Side-chain changes in a nanobody designed against YjcF

The starting design is a nanobody that sits on a mostly helical patch of YjcF, a putative N-acetyltransferase from Alphaproteobacteria, using all three CDRs and some framework. Every structure and outcome here is a computed prediction, untested by experiment.

Target sequence: MPRPVISEATEISDLDACFSVRFDVFCIEQKVNQNAEFDGLDDYCRHYLATLDSVEIGTARVRPLDKRVVKIERVAVTRTHRNSGIGRRLVSRALDDARKRGYSTAFLNSQVHACPFYEKLGFLTETRIFSEEGIPHRGMRKTL

Starting design: EVQLVESGGGLVQAGGSLRLSCVASGIDIKNYMMAWYRQPPGNERDWVATINGSNEYYADSVKGRFTVSRDNAKNTLYLQMNSLEPEDTATYYCWDIRRQIWGQGTLVTVSS

Here is the predicted structure of the unmutated complex.
């Protein structure tokens, strides 16, 4: 019985899978501008991939901000696999790896509707609501 | 150095077809997310189609009429354009999304 696999994407084919999930979710579904979504920073980030039966179903990006802080970005799960714990597993794996690498803080900008999801993962709201790509967001932080 | 060179543009009657090519050097296109954009006269560049791995994506305005593909042996990206309309008139560019590199473009003019 197949179950989702969460892994760090290091091979070219795994990275391609991450970018395909982001394109589908953010660019196609959410209509985010492609040049804003693919911002030239991916080579400086770590990427995580969720697959089911070798099909890409989710991804997350981790960007170091400094020696102590990482930013969790580009968390996406394909429509048919949402609300099944994939997003939680992706972020949890990213946080675990960041802690093992010596980071002390994780930061993210959450769409306001998704704040309860990150609160359950131990993130606390840090900023007022602000607009990003026309969608209300809040900055959130977690001690690692 | 990465270079992208588009060709195959020209003048075509409405309802006609053209196939555009983009020859890449400095990268192996099978390993990258590649796209076609177009810039209508006096307007900004608009996304047309994207290919990444085995996945193809199309703007609503071209879906069903245009097909993106690639020939990995020739390191070439293609755009097959069918049922062309005057609104398809534009300079067409290929684009490496991750490295944000544009080609020089090839002009397509669709006359009524």
């Amino acid at each position: 019985m197949p179950r989702p696999v969460i892994s760090e994407a290091t091979e070219i084919s795994d990275l391609d899978a991450c970018f395909s999930v982001r394109f589908d979710v953010f660019c196609i579904e959410q209509k985010v501008n492609q040049n804003a979504e693919f911002d030239g920073l991916d080579d400086y980030c770590r990427h995580y991939l969720a697959t089911l039966d070798s099909v890409e179903i989710g991804t997350a990006r981790v960007r170091p901000l400094d020696k102590r802080v990482v930013k969790i970005e580009r968390v996406a799960v394909t429509r048919t696999h949402r609300n099944s714990g994939i997003g939680r597993r992706l972020v949890s794996r990213a946080l675990d790896d960041a802690r093992k690498r010596g980071y002390s803080t994780a930061f993210l900008n959450s769409q306001v509707h998704a704040c309860p999801f990150y609160e359950k993962l131990g993130f606390l709201t840090e900023t007022r609501i602000f607009s990003e790509e026309g969608i209300p967001h809040r900055g959130m932080r977690k001690t690692l | 150095e990465v270079q992208l060179v588009e060709s195959g543009g020209g003048l075509v009657q409405a309802g006609g077809s053209l196939r555009l090519s983009c020859v890449a050097s400095g990268i192996d296109i099978k390993n990258y997310m590649m796209a076609w954009y177009r810039q209508p006269p006096g307007n900004e560049r608009d996304w047309v189609a994207t290919i990444n791995g085995s996945n193809e994506y199309y703007a609503d305005s071209v879906k069903g009429r245009f097909t993106v593909s690639r020939d990995n042996a020739k390191n070439t990206l293609y755009l097959q354009m069918n049922s062309l309309e005057p609104e398809d008139t534009a300079t067409y560019y290929c684009w490496d999304i991750r490295r944000q590199i544009w080609g020089q473009g090839t002009l397509v003019t669709v006359s009524s």

Numbering is sequential along each chain, with no antibody scheme applied. The target offers an aromatic surface of Phe19, Phe23 and Phe38, all touched by binder Met33, with acidic Asp16, Asp24 and Asp43 nearby. In the binder's framework, Trp47 rests against target Phe23 and Gln34, and Tyr37 hydrogen-bonds to that glutamine. Each variant is built on the best design so far, called the template, and compared with it.

The first variant is Thr50Phe/Asn52Tyr, in CDR2. Binder Thr50 touches target Phe23, while Asn52 hydrogen-bonds to target Ser20 and the Asp16 backbone. This variant is likely to bind far less avidly than the template. No reliable binding pose emerges. Two bulky rings may crowd the helix and disrupt the asparagine's bonds.

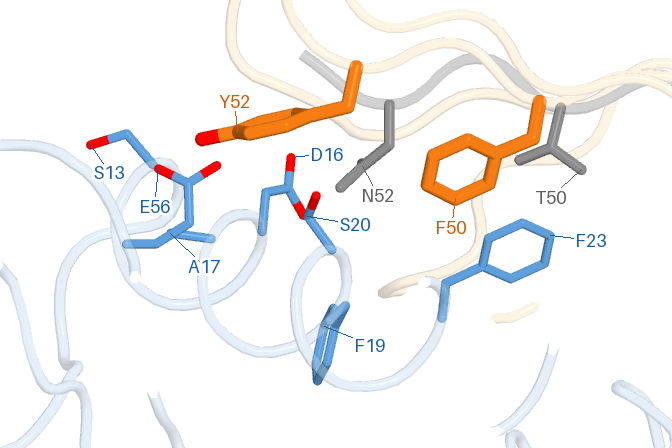
Asn52Tyr/Thr50Phe, with old side chains in gray, new ones in orange, and target residues including Asp16, Ser20 and Phe23 in blue. The close-ups each come from a single predicted structure, whose polar contacts are dashed; a bond that most other predictions lack is treated as absent in the text.

Asn52Asp/Arg99Phe/Gln100Asn changes the same asparagine and two CDR3 residues: Arg99, which grazes target Asp43, and Gln100, which hydrogen-bonds to the target's Phe38 backbone. The predicted direction for binding is sharply downward. The binder cannot be placed with confidence. Repulsion between the new aspartate and target Asp16 is one possible cause.

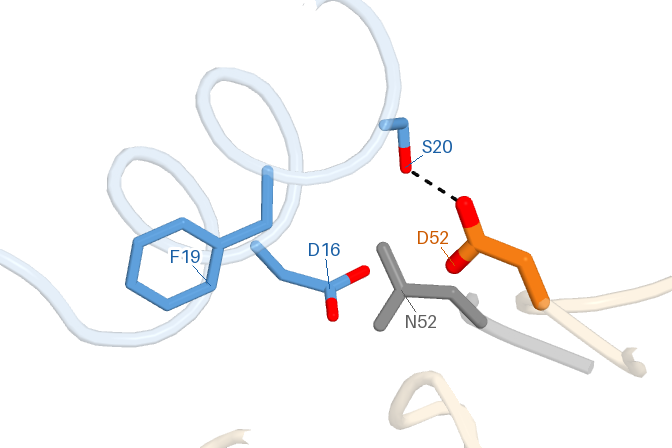
Asn52Asp beside target Asp16, Phe19 and Ser20.

Tyr32His/Tyr57Trp replaces a CDR1 tyrosine with no consistent contact and a CDR2 tyrosine lying against target Phe23, Asp24 and Ile28. Bearing these changes, the binder is predicted to bind more strongly, and it becomes the template. Trp57 covers target Ser20, Phe23 and Ile28 and hydrogen-bonds to Asp24, while His32 stays unengaged. The larger ring and its NH donor plausibly help, though neither change is tested alone.

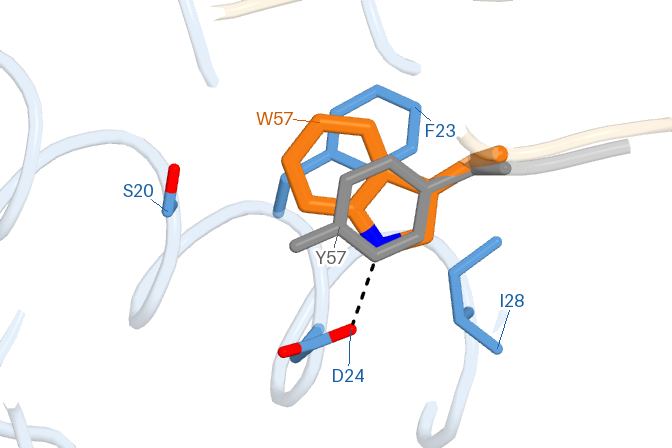
Tyr57Trp with target Ser20, Phe23, Asp24 and Ile28.

Trp57Thr/Ile97Arg swaps that tryptophan along with CDR3 Ile97, which leans on target Phe38. A large impairment is the probable result. There is no dependable pose to inspect, but putting a charge against Phe38 while shrinking position 57 may sacrifice too much nonpolar contact.

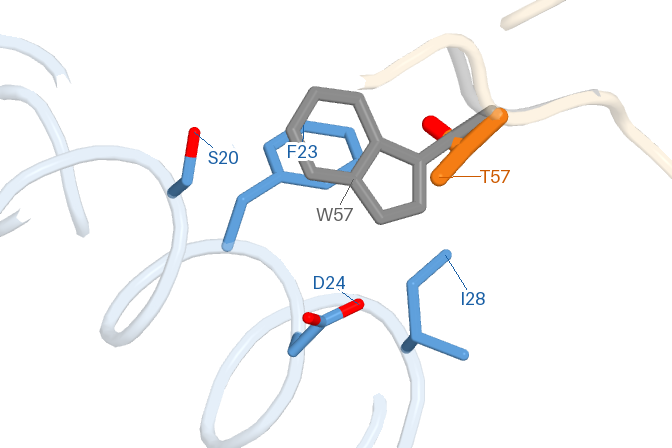
Trp57Thr laid onto the earlier design's pose, with target Ser20, Phe23, Asp24 and Ile28.

Asn31Arg/Arg98Val alters CDR1 Asn31, touching target Ile12, and CDR3 Arg98, which lies against target Phe19 and forms a salt bridge with Asp43. Predicted affinity increases, and both changes are carried forward. Arg31 keeps the Ile12 contact and Val98 keeps Phe19, without the bridge. A compact hydrophobe may provide that packing at less cost in desolvation and flexibility, although Arg31 could also contribute.

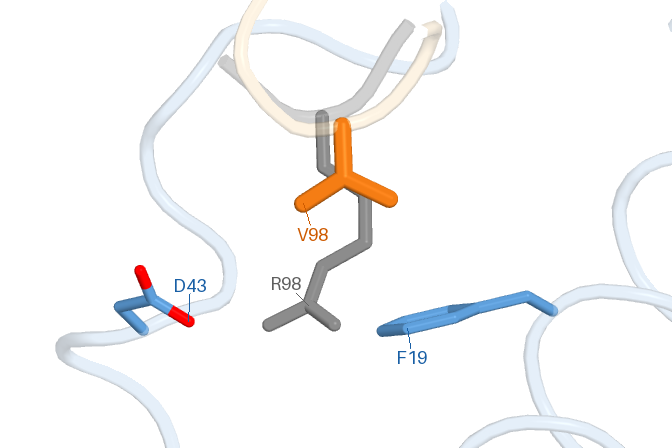
Arg98Val with target Phe19 and Asp43.

Asn55Lys/Val98Arg returns arginine to the spot by target Phe19 and replaces CDR2 Asn55, which now hydrogen-bonds to the target's Ser20 and Glu56. This variant is expected to bind about as well as the template, which stays. Lys55 pairs with target Glu56 and Arg98 regains Asp43. The salt bridges may only repay what is lost, or the changes may offset each other.

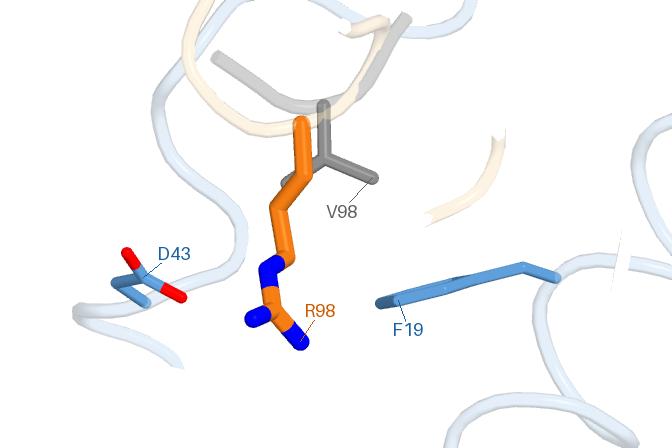
Val98Arg with target Phe19 and Asp43.

Next is Asn55Lys/Trp57Val/Gln100Asn. Asn55 has the bonds just described, Trp57 spans target Ser20, Phe23, Asp24 and Ile28, and Gln100 touches target Asp39 and bonds to the Asn35 and Phe38 backbones. Modelled binding moves upward, making this the template.

The pose shifts. Lys55 lies along target Phe23 and forms a salt bridge with Asp24, Val57 also meets Phe23, and Asn100 hydrogen-bonds to target Asp43. Binder His32, Tyr37 and Thr50 gain hydrogen bonds to target Asp16, Asn35 and Gln34, respectively, while binder Arg31, Tyr37 and Trp47 let go of Ile12, Gln34 and Phe23. The benefit seems to come from reseating the whole interface, so no single change gets the credit.

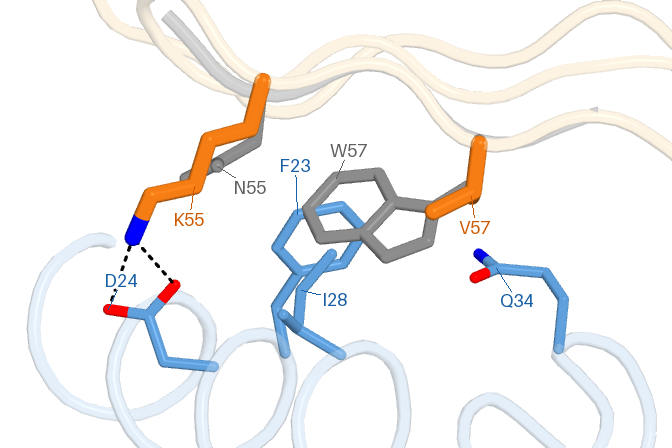
Trp57Val/Asn55Lys, with the old binder laid onto the new pose beside target Phe23, Asp24, Ile28 and Gln34.

His32Val/Lys55Val replaces the binder's partners for target Asp16 and Asp24. The prediction is a wash, and the template is kept. Val32 makes no lasting contact, but Val55 meets target Phe23 and Ile28, and binder Arg99 picks up a salt bridge to Asp16. These gains may compensate for the lost polar bonds.

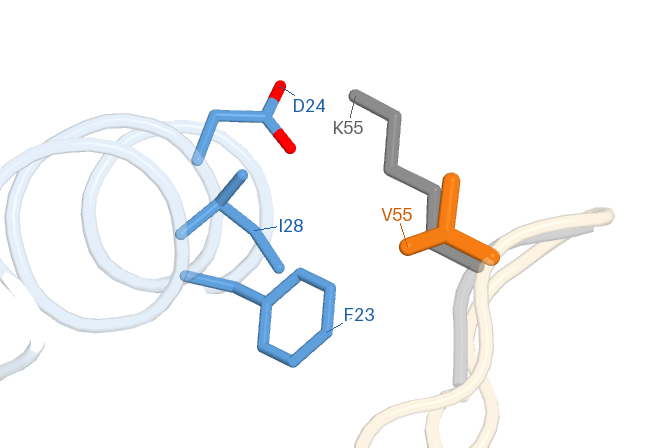
Lys55Val with target Phe23, Asp24 and Ile28.

In Asn52Thr/Val98Arg, the outgoing asparagine bonds to target Ser20 and touches Phe23, and the valine nestles against target Leu15, Asp16 and Phe19. Computed affinity decreases greatly. Thr52 only brushes Ser20, and although Arg98 reaches target Asp43, the binder moves, losing the His32 and Tyr37 hydrogen bonds. Threonine may be too short to substitute for the amide, and arginine may fit the reseated interface poorly.

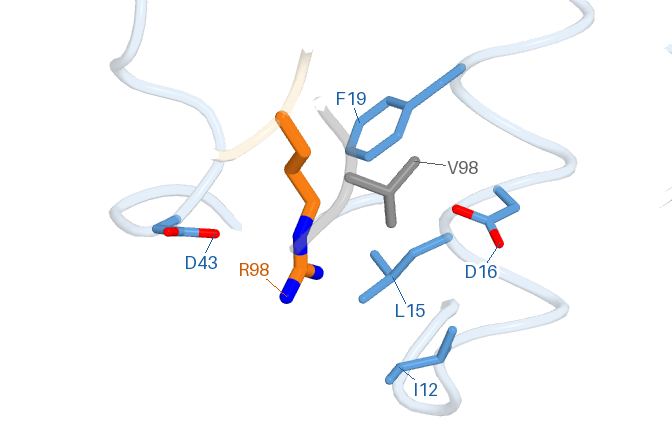
Val98Arg among target Ile12, Leu15, Asp16, Phe19 and Asp43.

Lys55Phe/Trp95Ile changes the lysine on target Phe23 and Asp24, plus a CDR3 tryptophan resting on target Phe38. With this pair, the binder is predicted to bind far less strongly. It finds no convincing pose, perhaps because it gives up both a salt bridge and a broad aromatic contact.

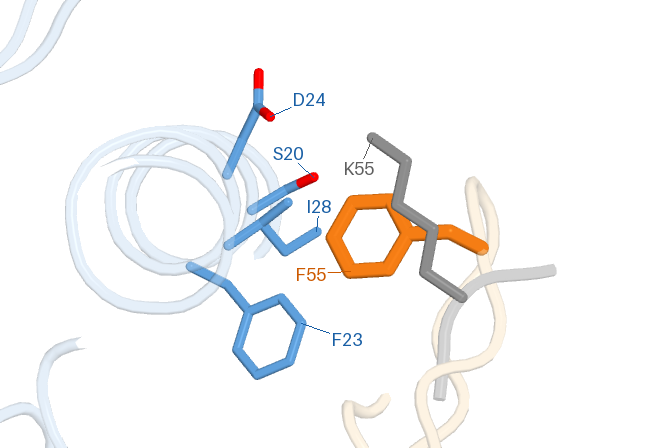
Lys55Phe with target Ser20, Phe23, Asp24 and Ile28.

Ser54Asp/Val98Arg involves a CDR2 serine with no regular target partner and the valine on target Leu15, Asp16 and Phe19. The variant is likely to bind much less avidly than the template. Arg98 keeps those neighbours, adds target Ile12 and forms a salt bridge with Asp16, while binder His32 loses its bond to that aspartate. Arginine may displace the histidine, and extra negative charge may suit this acidic surface badly.

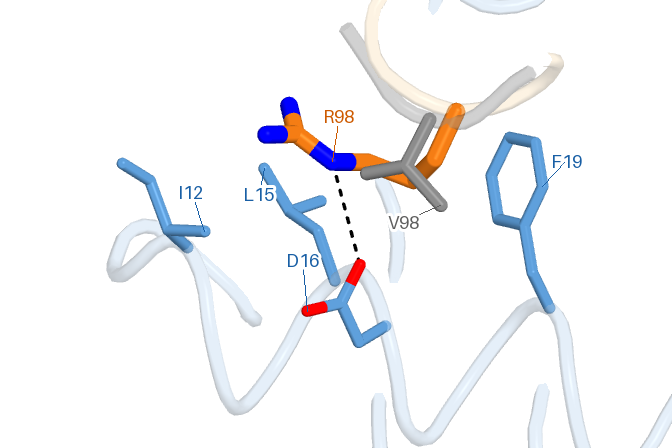
Val98Arg with target Ile12, Leu15, Asp16 and Phe19.

Ile97Met/Asn100Tyr replaces the isoleucine touching target Phe19 and Phe38 and the asparagine bonded to target Asp43. Predicted binding heads steeply downward. Met97 retains only Phe38, Tyr100 finds no stable partner, and binder Trp95 and Tyr37 lose their holds on Phe38 and Asn35. The branched hydrophobe and small amide probably help seat CDR3.

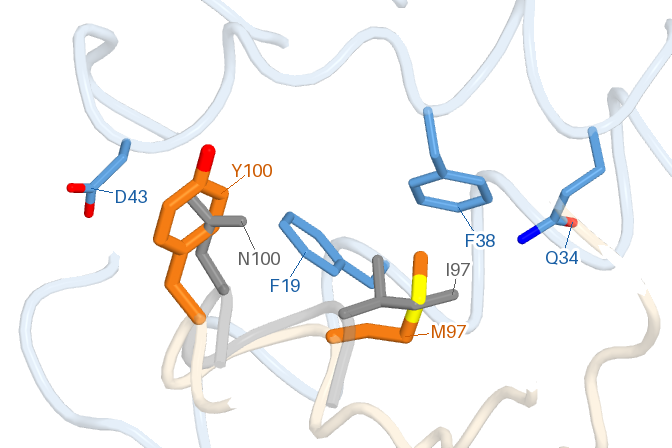
Ile97Met/Asn100Tyr with target Phe19, Gln34, Phe38 and Asp43.

Lys55Phe/Val57Phe/Val98Ile puts rings at two positions touching target Phe23, one also paired with Asp24, and lengthens the valine by target Phe19. So changed, the binder is expected to bind less strongly. It settles differently, with Phe55 on target Asp16, Ala17 and Ser20, Phe57 on Ser20 and Phe23, and Ile98 on Phe38. Some starting contacts return, but binder His32 loses its Asp16 bond and Met33 leaves Phe19. The added bulk may be incompatible with the template's pose.

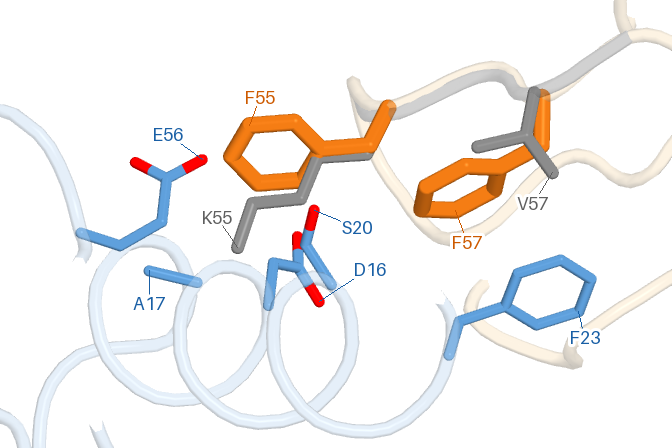
Lys55Phe/Val57Phe, with the old binder laid onto the new pose near target Asp16, Ala17, Ser20 and Phe23.

His32Tyr/Asn52Thr/Arg99Met exchanges the hydrogen-bond partners of target Asp16 and Ser20, plus an arginine touching target Ile12. Severe impairment is the forecast. Tyr32 touches Ile12 and Asp16, Met99 keeps Ile12, and the binder's Met33 backbone gains a bond to Asp16. However, Thr52 disengages and binder Lys55 leaves target Phe23, suggesting that a loosened CDR2 outweighs the gains.

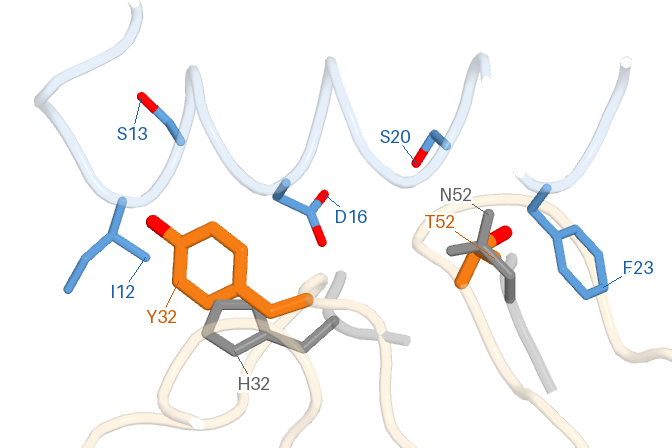
His32Tyr/Asn52Thr with target Ile12, Asp16, Ser20 and Phe23.

Lys30Ser/Val98Arg changes a CDR1 lysine without persistent contacts and, again, the valine on target Leu15, Asp16 and Phe19. Relative to the template, predicted affinity drops substantially. Arg98 touches Leu15 and Phe19 and bridges to target Asp43, but binder His32 again loses its Asp16 bond. That recurring loss points toward the arginine, although it never comes alone.

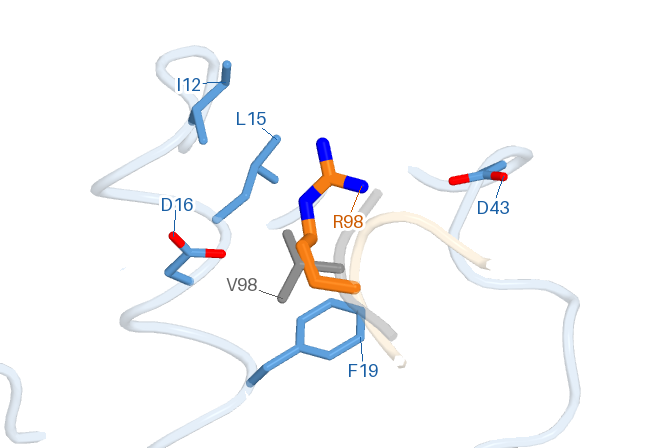
Val98Arg near target Leu15, Asp16, Phe19 and Asp43.

Lys30Ser/Val98Arg/Arg99Lys combines the same pair with a change to the arginine on target Ile12. This variant is predicted to bind far less avidly than the template. Its placement is too uncertain for contacts to explain the result, but Lys99 evidently offers no rescue.

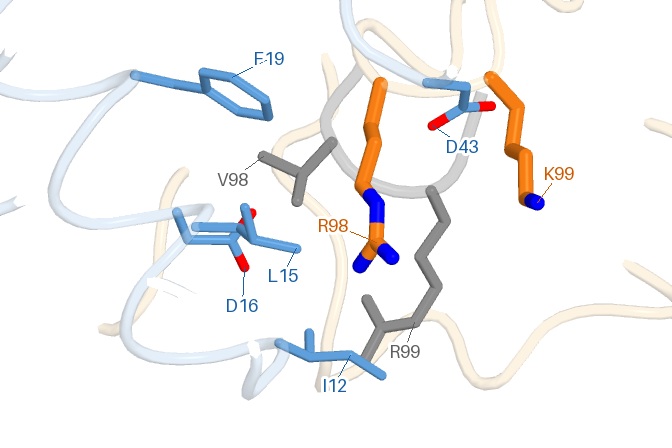
Val98Arg/Arg99Lys with target Ile12, Leu15, Asp16, Phe19 and Asp43.

The best design overall is Asn31Arg/Tyr32His/Asn55Lys/Tyr57Val/Arg98Val/Gln100Asn. It is predicted to bind far better than the start, with a confidently modelled interface.

Its sequence: EVQLVESGGGLVQAGGSLRLSCVASGIDIKRHMMAWYRQPPGNERDWVATINGSKEVYADSVKGRFTVSRDNAKNTLYLQMNSLEPEDTATYYCWDIVRNIWGQGTLVTVSS

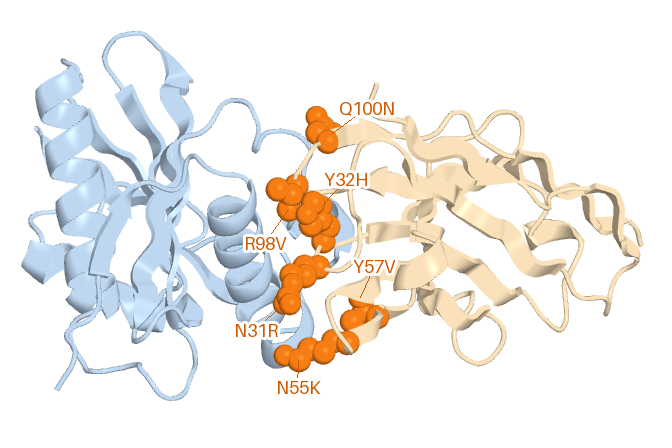
The whole final complex, with the target in pale blue, the binder in pale orange and side chains that differ from the start as orange spheres.

The predictions favor a binder that covers the target's Phe19, Phe23 and Phe38 with closely fitting hydrophobes: Met33, Val57, Trp95, Ile97 and Val98. Around these they favor hydrogen bonds from binder His32, Tyr37, Thr50, Asn52 and Asn100 to target Asp16, Asn35, Gln34, Ser20 and Asp43, respectively, with Lys55 reaching target Asp24. There is some latitude, since valines at 32 and 55 are tolerated together, and position 57 accommodates tryptophan in the earlier pose and valine in the later one.

What to avoid is inferred from combined changes. The predictions disfavor every variant that replaces binder Asn52 or Ile97, puts phenylalanine at 55, or restores Arg98 once the binder is reseated. On this acidic site, an extra salt bridge appears to be worth less than preserving the packing and hydrogen bonds around it.